# Refining a nanobody against a Flavobacteriaceae PAS domain

The surface this nanobody covers is a patch of strands and loops, bordered by helices, on a PAS domain-containing protein from Flavobacteriaceae. Every structure and outcome described here comes from computation rather than experiment.

Target sequence: MKEAKRKTELKKVRTFANRFNWKNDLDAAFAEHEYEALIITDLDQTIRWVNEGFTTMTGYSKKFALNKTPKFLQGKKTSIASKKNIKEKITQGRPFKETIINYKKDKTPYTCEVKIIPLYNEKTTHFIAFEKQIV

Starting nanobody: QVQLVESGGGLVQAGGSLRLSCAASRSISSIDIMGWYRQAPGKQRELVADIRITGSTYYADSVKGRFTIARDNAKNTAYLQMNSLKPEDTAVYYCNAIRPRNLFNDLWGQGTQVTVSS

Backbone model:
């Protein structure tokens, strides 16, 4: 059940990946990292794809989230230090993980573990976030 | 098991050059990213430069045009050529590496002191 969902979502990401010729070991990434939500962004952090788990976790539809930055998830309790660290790692094109407080559509805060992996051909073109609510 | 062996630090006058080297202890391991962080007294560690196995590079703004990173993939060795050194470059320089199967468990060298005198 969980494995079938993982395989289906990996296939969807691979279809997206074929357009950009990503050289990542996506099988390893999906096998090694637990997630509820998946988000793919471009270099400017603009959301280009999300899975169904994103909507379940956040309450925001795919249509609403596409072509926006994740800024709409932030709120009063979202740490300035966490936002700064994320921006620095994105600029550097490095994999990282971070814990951040986000807000659902109904304004309920939740703590999210975010594992971000740069997606690259010769150069980084996108990022994929593996997200899991922890509190 | 895999260790990073660093060399090439030291004392140099402003305007001078140094070349840092970093080699993985096991040459058969695949390493996706190799590079250097540095930490000056009282400051946070910062990424200076890195290079991906594909040859793609990153440089911090403070070192662009003065530092050049290169790697020898067959030897899992990286080199940082540091030219036009400034006193502000004084720091401990730490080699860093990321393997594809351990994306969130970086390898770190023990660090090498670089001191740039006026």
């Amino acid at each position: 059940m969980k494995e079938a969902k993982r395989k289906t979502e990996l296939k969807k990401v691979r279809t997206f990946a074929n357009r950009f010729n990503w050289k990542n070991d996506l099988d390893a990434a999906f096998a090694e990292h637990e997630y509820e939500a998946l988000i793919i962004t471009d270099l400017d952090q603009t959301i280009r794809w999300v899975n169904e788990g994103f909507t379940t976790m956040t309450g925001y539809s795919k249509k609403f989230a596409l072509n926006k930055t994740p800024k709409f998830l932030q709120g009063k309790k979202t740490s300035i230090a966490s936002k700064k660290n994320i921006k620095e790692k994105i600029t550097q094109g490095r994999p990282f993980k971070e814990t951040i407080i986000n807000y659902k559509k109904d304004k309920t805060p939740y703590t999210c573990e975010v594992k971000i992996i740069p997606l690259y051909n010769e150069k980084t073109t996108h990022f994929i976030a593996f997200e899991k609510q922890i509190v | 098991q895999v260790q990073l062996v660093e060399s090439g630090g030291g004392l140099v006058q402003a305007g001078g050059s140094l070349r840092l080297s970093c080699a993985a202890s096991r040459s058969i391991s695949s390493i996706d990213i190799m590079g250097w962080y540095r930490q000056a007294p009282g400051k946070q560690r910062e990424l200076v430069a890195d290079i991906r196995i594909t040859g793609s590079t990153y440089y911090a703004d403070s070192v662009k045009g003065r530092f050049t990173i290169a790697r020898d993939n067959a030897k899992n060795t990286a080199y940082l050529q540091m030219n036009s050194l400034k006193p502000e470059d004084t720091a401990v320089y730490y080699c860093n590496a990321i393997r594809p199967r351990n994306l969130f468990n970086d390898l770190w060298g023990q660090g090498t002191q670089v001191t740039v005198s006026s």

Residues are numbered sequentially along each chain, not by an antibody scheme. Each trial changes the parent, meaning the best binder so far, and only a predicted improvement is carried forward.

## Trial 1: Ile33→Glu, Ile98→Asp and Asp106→Gln

The binder's Ile33, in CDR1, grazes target Arg94 and Pro95. In CDR3, Ile98 rests on that proline and Asp106 forms a salt bridge with that arginine. Adding these changes should make predicted binding much weaker. The variant cannot be placed reliably on the target, perhaps because it swaps nonpolar contacts for charges while giving up a salt bridge.

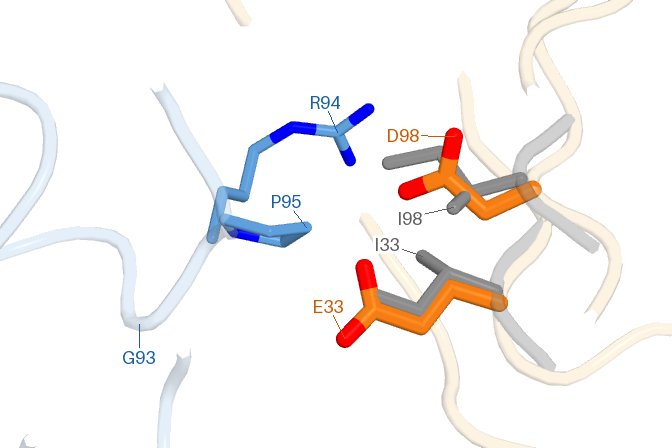
Ile98→Asp and Ile33→Glu laid onto the parent's pose, with old side chains gray, new ones orange, and target Gly93, Arg94 and Pro95 blue. In every panel, a dashed line is a polar contact in that particular model; the text goes by what most predictions agree on, which may be fewer bonds.

## Trial 2: Asp32→Tyr, Ser56→Arg and Ile98→Thr

Binder Asp32 brushes target Tyr120, Ser56 in CDR2 skims target Glu122 and Lys123, and Ile98 covers target Pro95. The computed verdict is a loss. Tyr32 lies against target Tyr120 and hydrogen-bonds to Asn24, while Arg56 bonds to the backbone of target Thr91. However, Thr98 hardly reaches Pro95, and the binder's framework residues Tyr37 and Leu47 lose their packing, which may outweigh those additions.

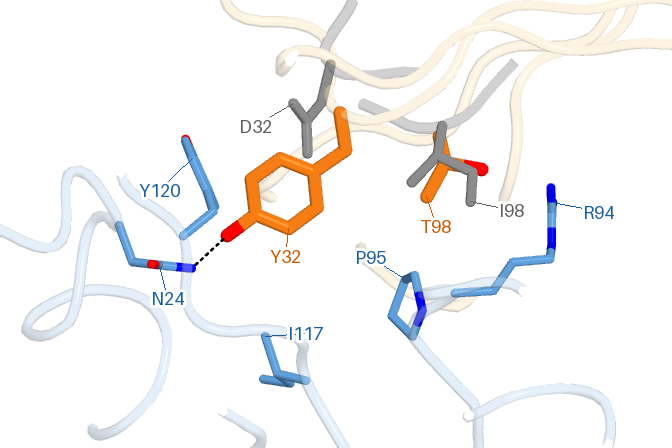
Asp32→Tyr and Ile98→Thr with target Asn24, Arg94, Pro95 and Tyr120.

## Trial 3: Asp32→Asn and Ile98→Asp

Binder Asp32 only just meets target Tyr120, whereas Ile98 sits against target Pro95. In silico, this pair should sharply lower affinity, and no dependable pose emerges. A carboxylate is a poor partner for proline's nonpolar ring, making Asp98 the likelier cause, though it is not tested alone.

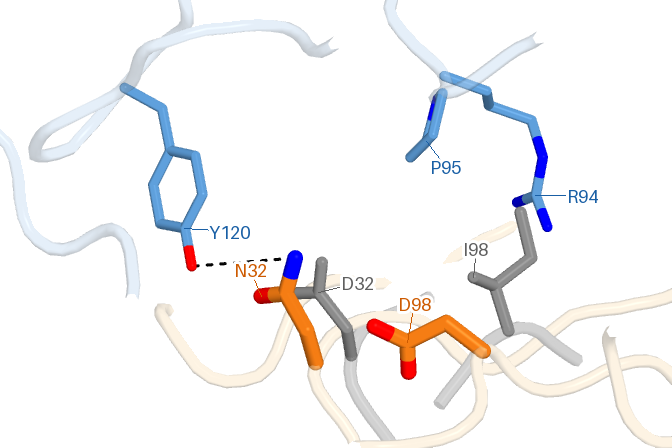
Asp32→Asn and Ile98→Asp with target Arg94, Pro95 and Tyr120.

## Trial 4: Thr54→Ile, Ile98→Tyr and Phe104→Val

Binder Thr54 touches target Tyr120 and hydrogen-bonds to the Glu122 backbone. Ile98 contacts target Pro95, and Phe104 nestles among target His33, Pro95, Phe96, Lys97, Lys115 and Ile117. Checked in silico, the combination looks like a major downgrade. Its pose is uncertain, but each change could hurt: isoleucine lacks threonine's hydroxyl, tyrosine may crowd the proline, and valine fills far less space than phenylalanine.

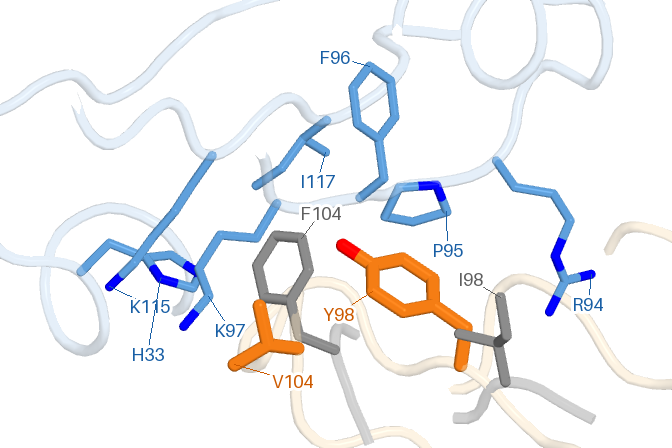
Phe104→Val and Ile98→Tyr with target His33, Pro95, Phe96 and Ile117.

## Trial 5: Ile98→Val and Phe104→Tyr

Binder Ile98 and Phe104 both lean on target Pro95, with the phenylalanine extending to Ile117. These conservative changes seem unfavorable to modelled binding. Val98 makes only glancing contact, and Tyr104 gains a hydrogen bond to target His33 but leaves Ile117. Binder Arg101 also loses its salt bridge to target Glu32. The fit here may be sensitive to even a methyl or hydroxyl group.

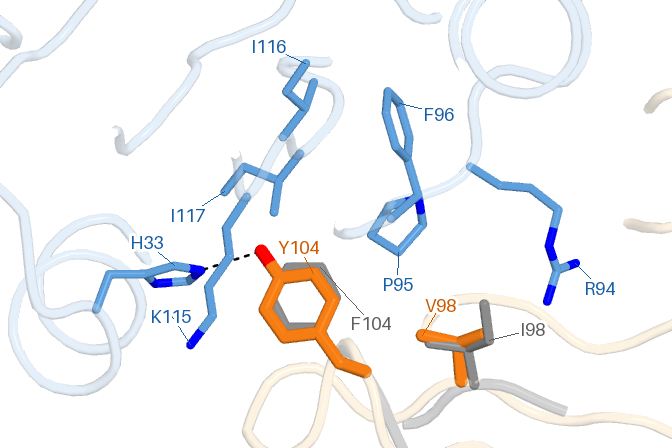
Phe104→Tyr and Ile98→Val with target His33, Pro95 and Ile117.

## Trial 6: Ser56→Pro and Tyr58→His

In CDR2, Ser56 lightly touches target Glu122 and Lys123, and Tyr58 lies against target Gln92. Adding both changes is expected to make binding far weaker. No convincing complex results. Proline may distort the binder's backbone, and histidine offers Gln92 a smaller, more polar ring.

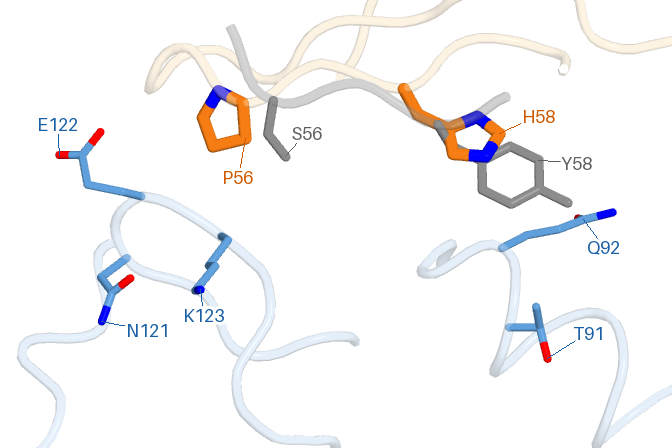
Ser56→Pro and Tyr58→His with target Gln92, Glu122 and Lys123.

## Trial 7: Arg52→Gly, Ser56→Asn and Arg101→Ile

Binder Arg52 hydrogen-bonds to the backbone of target Gly93 and contacts Tyr120, while Ser56 skirts target Glu122 and Lys123. Binder Arg101 rests on target Ala28 and pairs with the charges of Asp25 and Glu32. The predicted verdict is a heavy loss, with no trustworthy pose. Removing both arginines probably releases two separate attachment points.

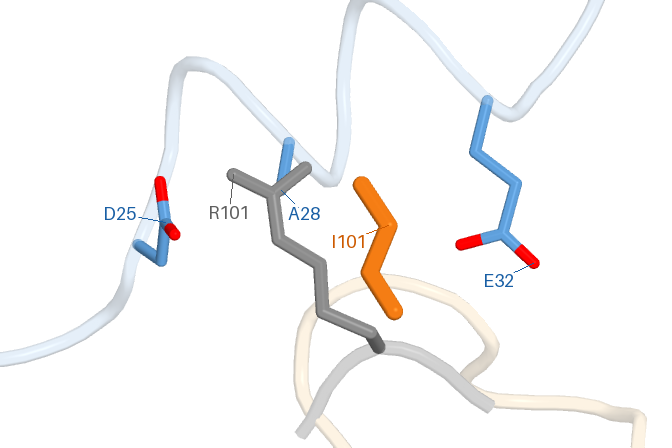
Arg101→Ile with target Asp25, Ala28 and Glu32.

## Trial 8: Tyr58→Arg

The binder's Tyr58 presses against target Gln92. In silico, Tyr58→Arg should greatly lower affinity. This change alone leaves the binder without a reliable placement. The likely lesson is that Gln92 suits a broad aromatic face, which a flexible, charged side chain cannot supply.

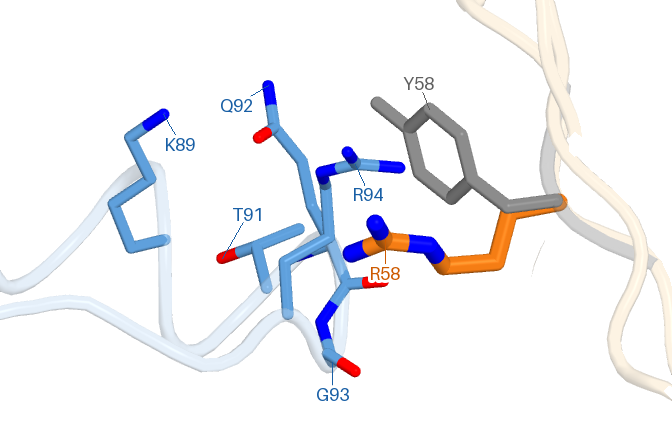
Tyr58→Arg laid onto the parent's pose, with target Lys89, Gln92 and Arg94.

## Trial 9: Tyr58→Asp, Asn96→Tyr and Arg101→Pro

Binder Tyr58 covers target Gln92, Asn96 hydrogen-bonds to target Arg94, and Arg101 bridges to target Asp25 and Glu32. Checked computationally, this set looks like a severe downgrade. The new contacts cannot be assigned, but losing a ring, crowding Arg94 and removing the salt bridges could all contribute.

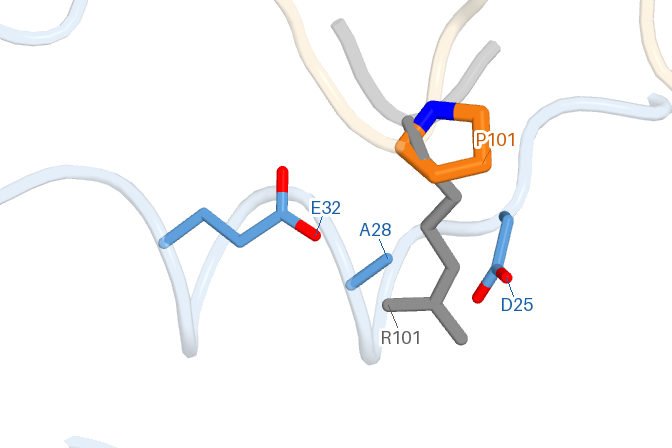
Arg101→Pro laid onto the parent's pose, with target Asp25, Ala28 and Glu32.

## Trial 10: Asn96→Gln and Leu103→Ile

In CDR3, Asn96 bonds to target Arg94, and Leu103 lies across target Pro95 and Ile117. Placed in the parent, the pair seems unfavorable to predicted binding. Both new residues keep those contacts, and hydrogen bonds to target Gln92 and Glu32 appear elsewhere. Yet binder Asp106 loses its salt bridge to Arg94, and binder Arg52 leaves target Tyr120. Small differences in shape may thus disturb other residues' interactions.

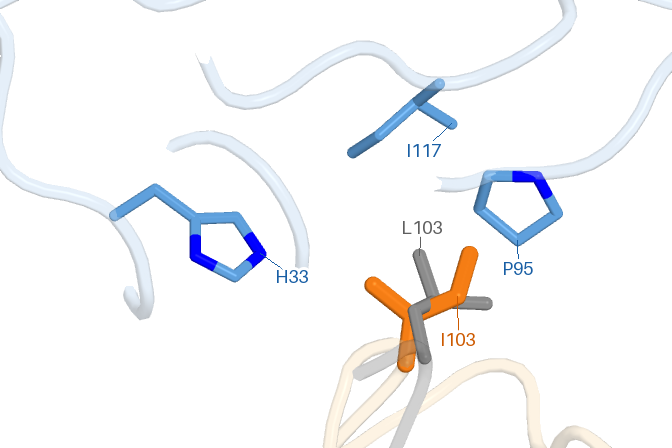
Leu103→Ile with target His33, Pro95 and Ile117.

## Trial 11: Arg52→Tyr and Leu103→Tyr

Binder Arg52 contacts target Gly93 and Tyr120, and Leu103 contacts target Pro95 and Ile117. Adding the two tyrosines should make modelled binding weaker. Both preserve the old contacts, Tyr103 also reaches target Asn24 and Ala29, and binder Ile33 and Thr54 gain interactions. The contacts do not explain this result.

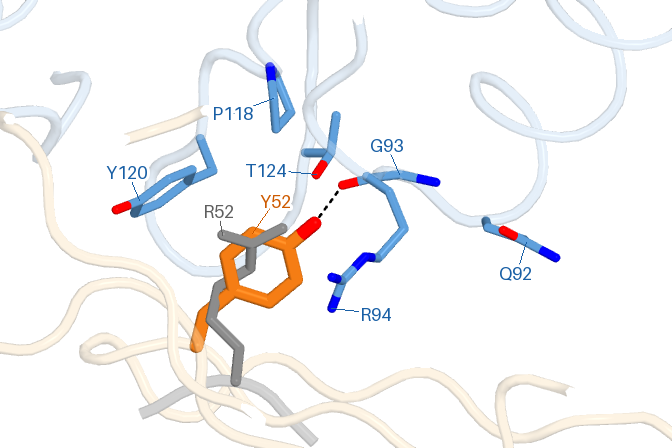
Arg52→Tyr with target Gln92, Gly93 and Tyr120.

## Trial 12: Arg52→Lys, Arg101→Ser and Phe104→Leu

Binder Arg52 bonds to target Gly93, Arg101 pairs with target Asp25 and Glu32, and Phe104 fills the space between target His33, Pro95 and Ile117. The computed verdict is a large loss, and the pose is unresolved. Serine cannot form salt bridges, while lysine and leucine may be poor stand-ins for the flat groups they replace.

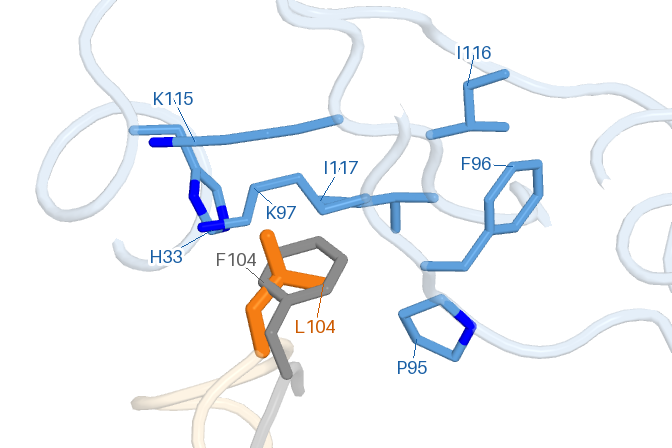
Phe104→Leu with target His33, Pro95, Phe96 and Ile117.

## Trial 13: Asp32→Tyr and Ser56→Asn

Binder Asp32 makes marginal contact with target Tyr120, as Ser56 does with target Glu122 and Lys123. In silico, these changes should raise affinity, and both enter the parent. Tyr32 now packs against Tyr120 and Asn56 against Lys123, while binder Arg52 trades Tyr120 for a hydrogen bond to the backbone of target Gln92. Firming up loose contacts probably helps, though neither change is isolated. Each appears earlier in a losing set, where its companions may be responsible.

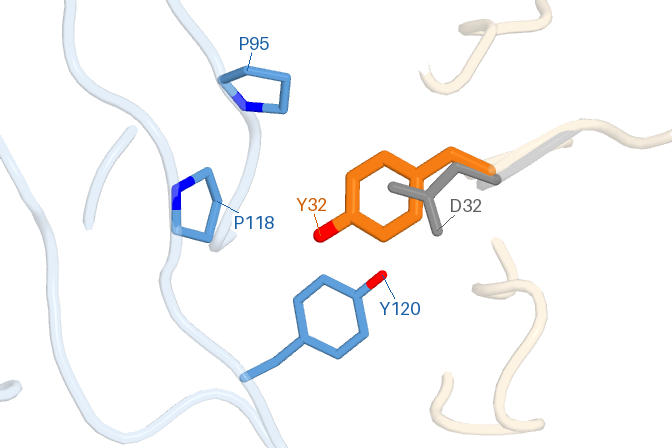
Asp32→Tyr with target Pro95, Pro118 and Tyr120.

## Trial 14: Arg99→Thr and Asn105→Asp

Neither Arg99 nor Asn105, both in CDR3, touches the target consistently. Checked in silico, the pair looks like a steep downgrade. The replacements make no lasting contact either. Binder Ile53 picks up target Tyr120, but Arg101 loses target Ala28 and its salt bridge to Glu32. The changes may reshape CDR3, or make it too negative for this acidic helix.

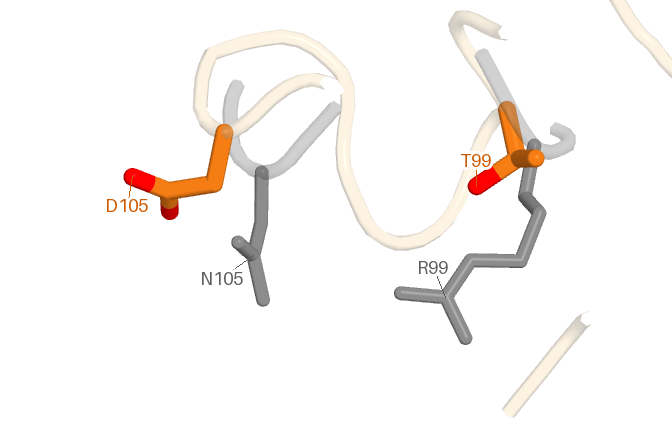
Arg99→Thr and Asn105→Asp, with no target residue near enough to draw.

## Trial 15: Asp50→Tyr

Asp50, in CDR2, forms a salt bridge with target Arg94. Placed in the parent, Asp50→Tyr seems strongly unfavorable to computed binding. Tyr50 lies against Arg94 and hydrogen-bonds to the backbone of target Gln92 and Gly93, while binder Arg52 shifts from Gln92 to target Tyr120 and Thr124. These contacts apparently cannot replace a negative charge beside Arg94.

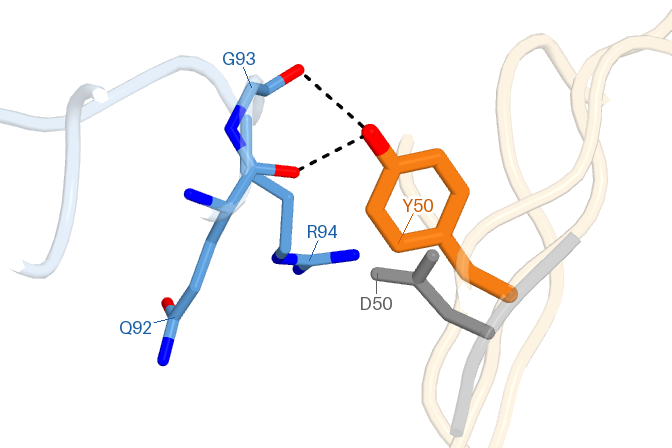
Asp50→Tyr with target Gln92, Gly93 and Arg94.

## Trial 16: Pro100→Leu

Pro100, in CDR3, has no persistent contact with the target. Adding Pro100→Leu is predicted to make binding tighter, and it joins the parent. Leu100 merely brushes target Tyr120, but binder Phe104 now also reaches target Ile116. The benefit may be indirect, with the loop settling better once proline's backbone constraint is gone.

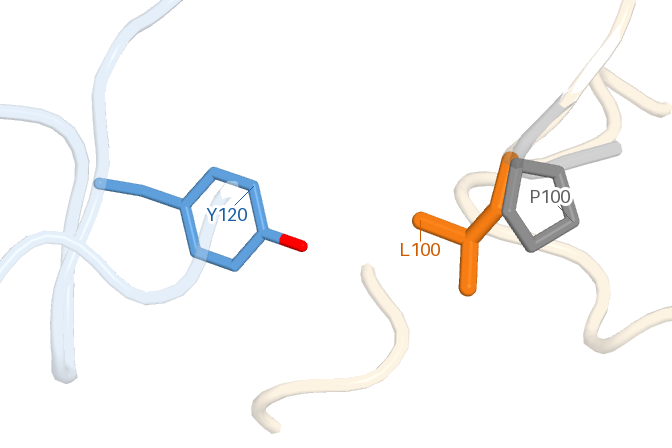
Pro100→Leu with target Tyr120.

## Trial 17: Asn56→Gln, Tyr58→Trp and Asn102→Tyr

Binder Asn56 rests on target Lys123, Tyr58 covers target Gln92, and Asn102 grazes target Glu32. The predicted verdict is a gain, and all three are kept. The longer Gln56 retains Lys123 and adds hydrogen bonds to the backbone and side chain of target Thr124. Trp58 offers Gln92 a larger ring, while Tyr102 makes no stable contact. The CDR2 changes are the likelier contributors, although none of the three is tested alone.

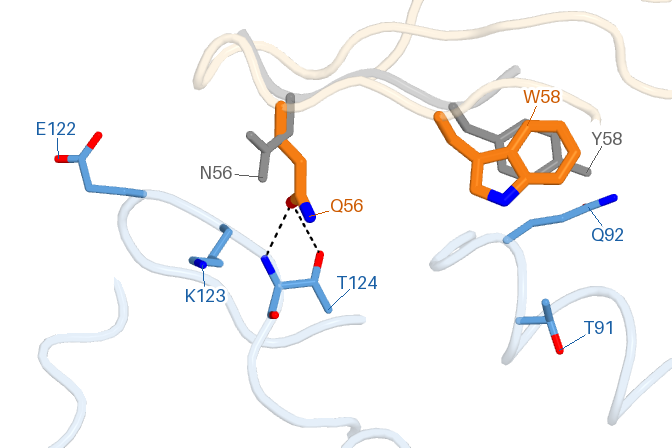
Asn56→Gln and Tyr58→Trp with target Gln92, Lys123 and Thr124.

## The resulting design

The best design overall: QVQLVESGGGLVQAGGSLRLSCAASRSISSIYIMGWYRQAPGKQRELVADIRITGQTWYADSVKGRFTIARDNAKNTAYLQMNSLKPEDTAVYYCNAIRLRYLFNDLWGQGTQVTVSS

It carries Asp32→Tyr, Ser56→Gln (by way of asparagine), Tyr58→Trp, Pro100→Leu and Asn102→Tyr. It is predicted to be far better than the starting nanobody, and its interface is modelled with confidence.

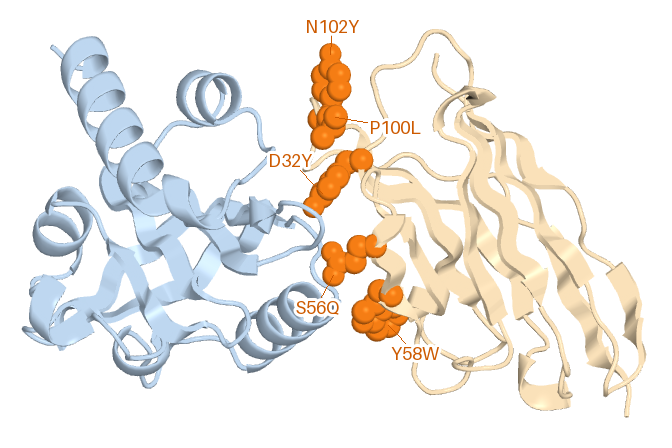
The whole final complex, with the target pale blue, the binder pale orange, and side chains that differ from the start as orange spheres.

## What this target wants from a binder

The predictions favor surrounding target Arg94 with acidic side chains at binder positions 50 and 106, supported by hydrogen bonds from Tyr37 and Asn96. The nonpolar patch around target Pro95 and Ile117 suits the binder's Ile98, Leu103 and Phe104. Every variant altering those three fares worse, though always with more than one change. The models also favor binder Arg52 against the target backbone at Gln92 and Gly93, Arg101 opposite target Glu32, and a large aromatic at position 58 over Gln92.

Predicted gains come mostly at loosely engaged binder positions: tyrosine at 32 beside target Tyr120, an amide at 56 beside target Lys123 and Thr124, and leucine at 100. Only the last is demonstrated by a single change.

The clearest things to avoid are tyrosine in place of binder Asp50 and arginine at position 58. Combined changes also argue against acidic or shorter residues at 98, removing Arg101, and making CDR3 more negative at 99 and 105, even though those positions have no regular contact with the target.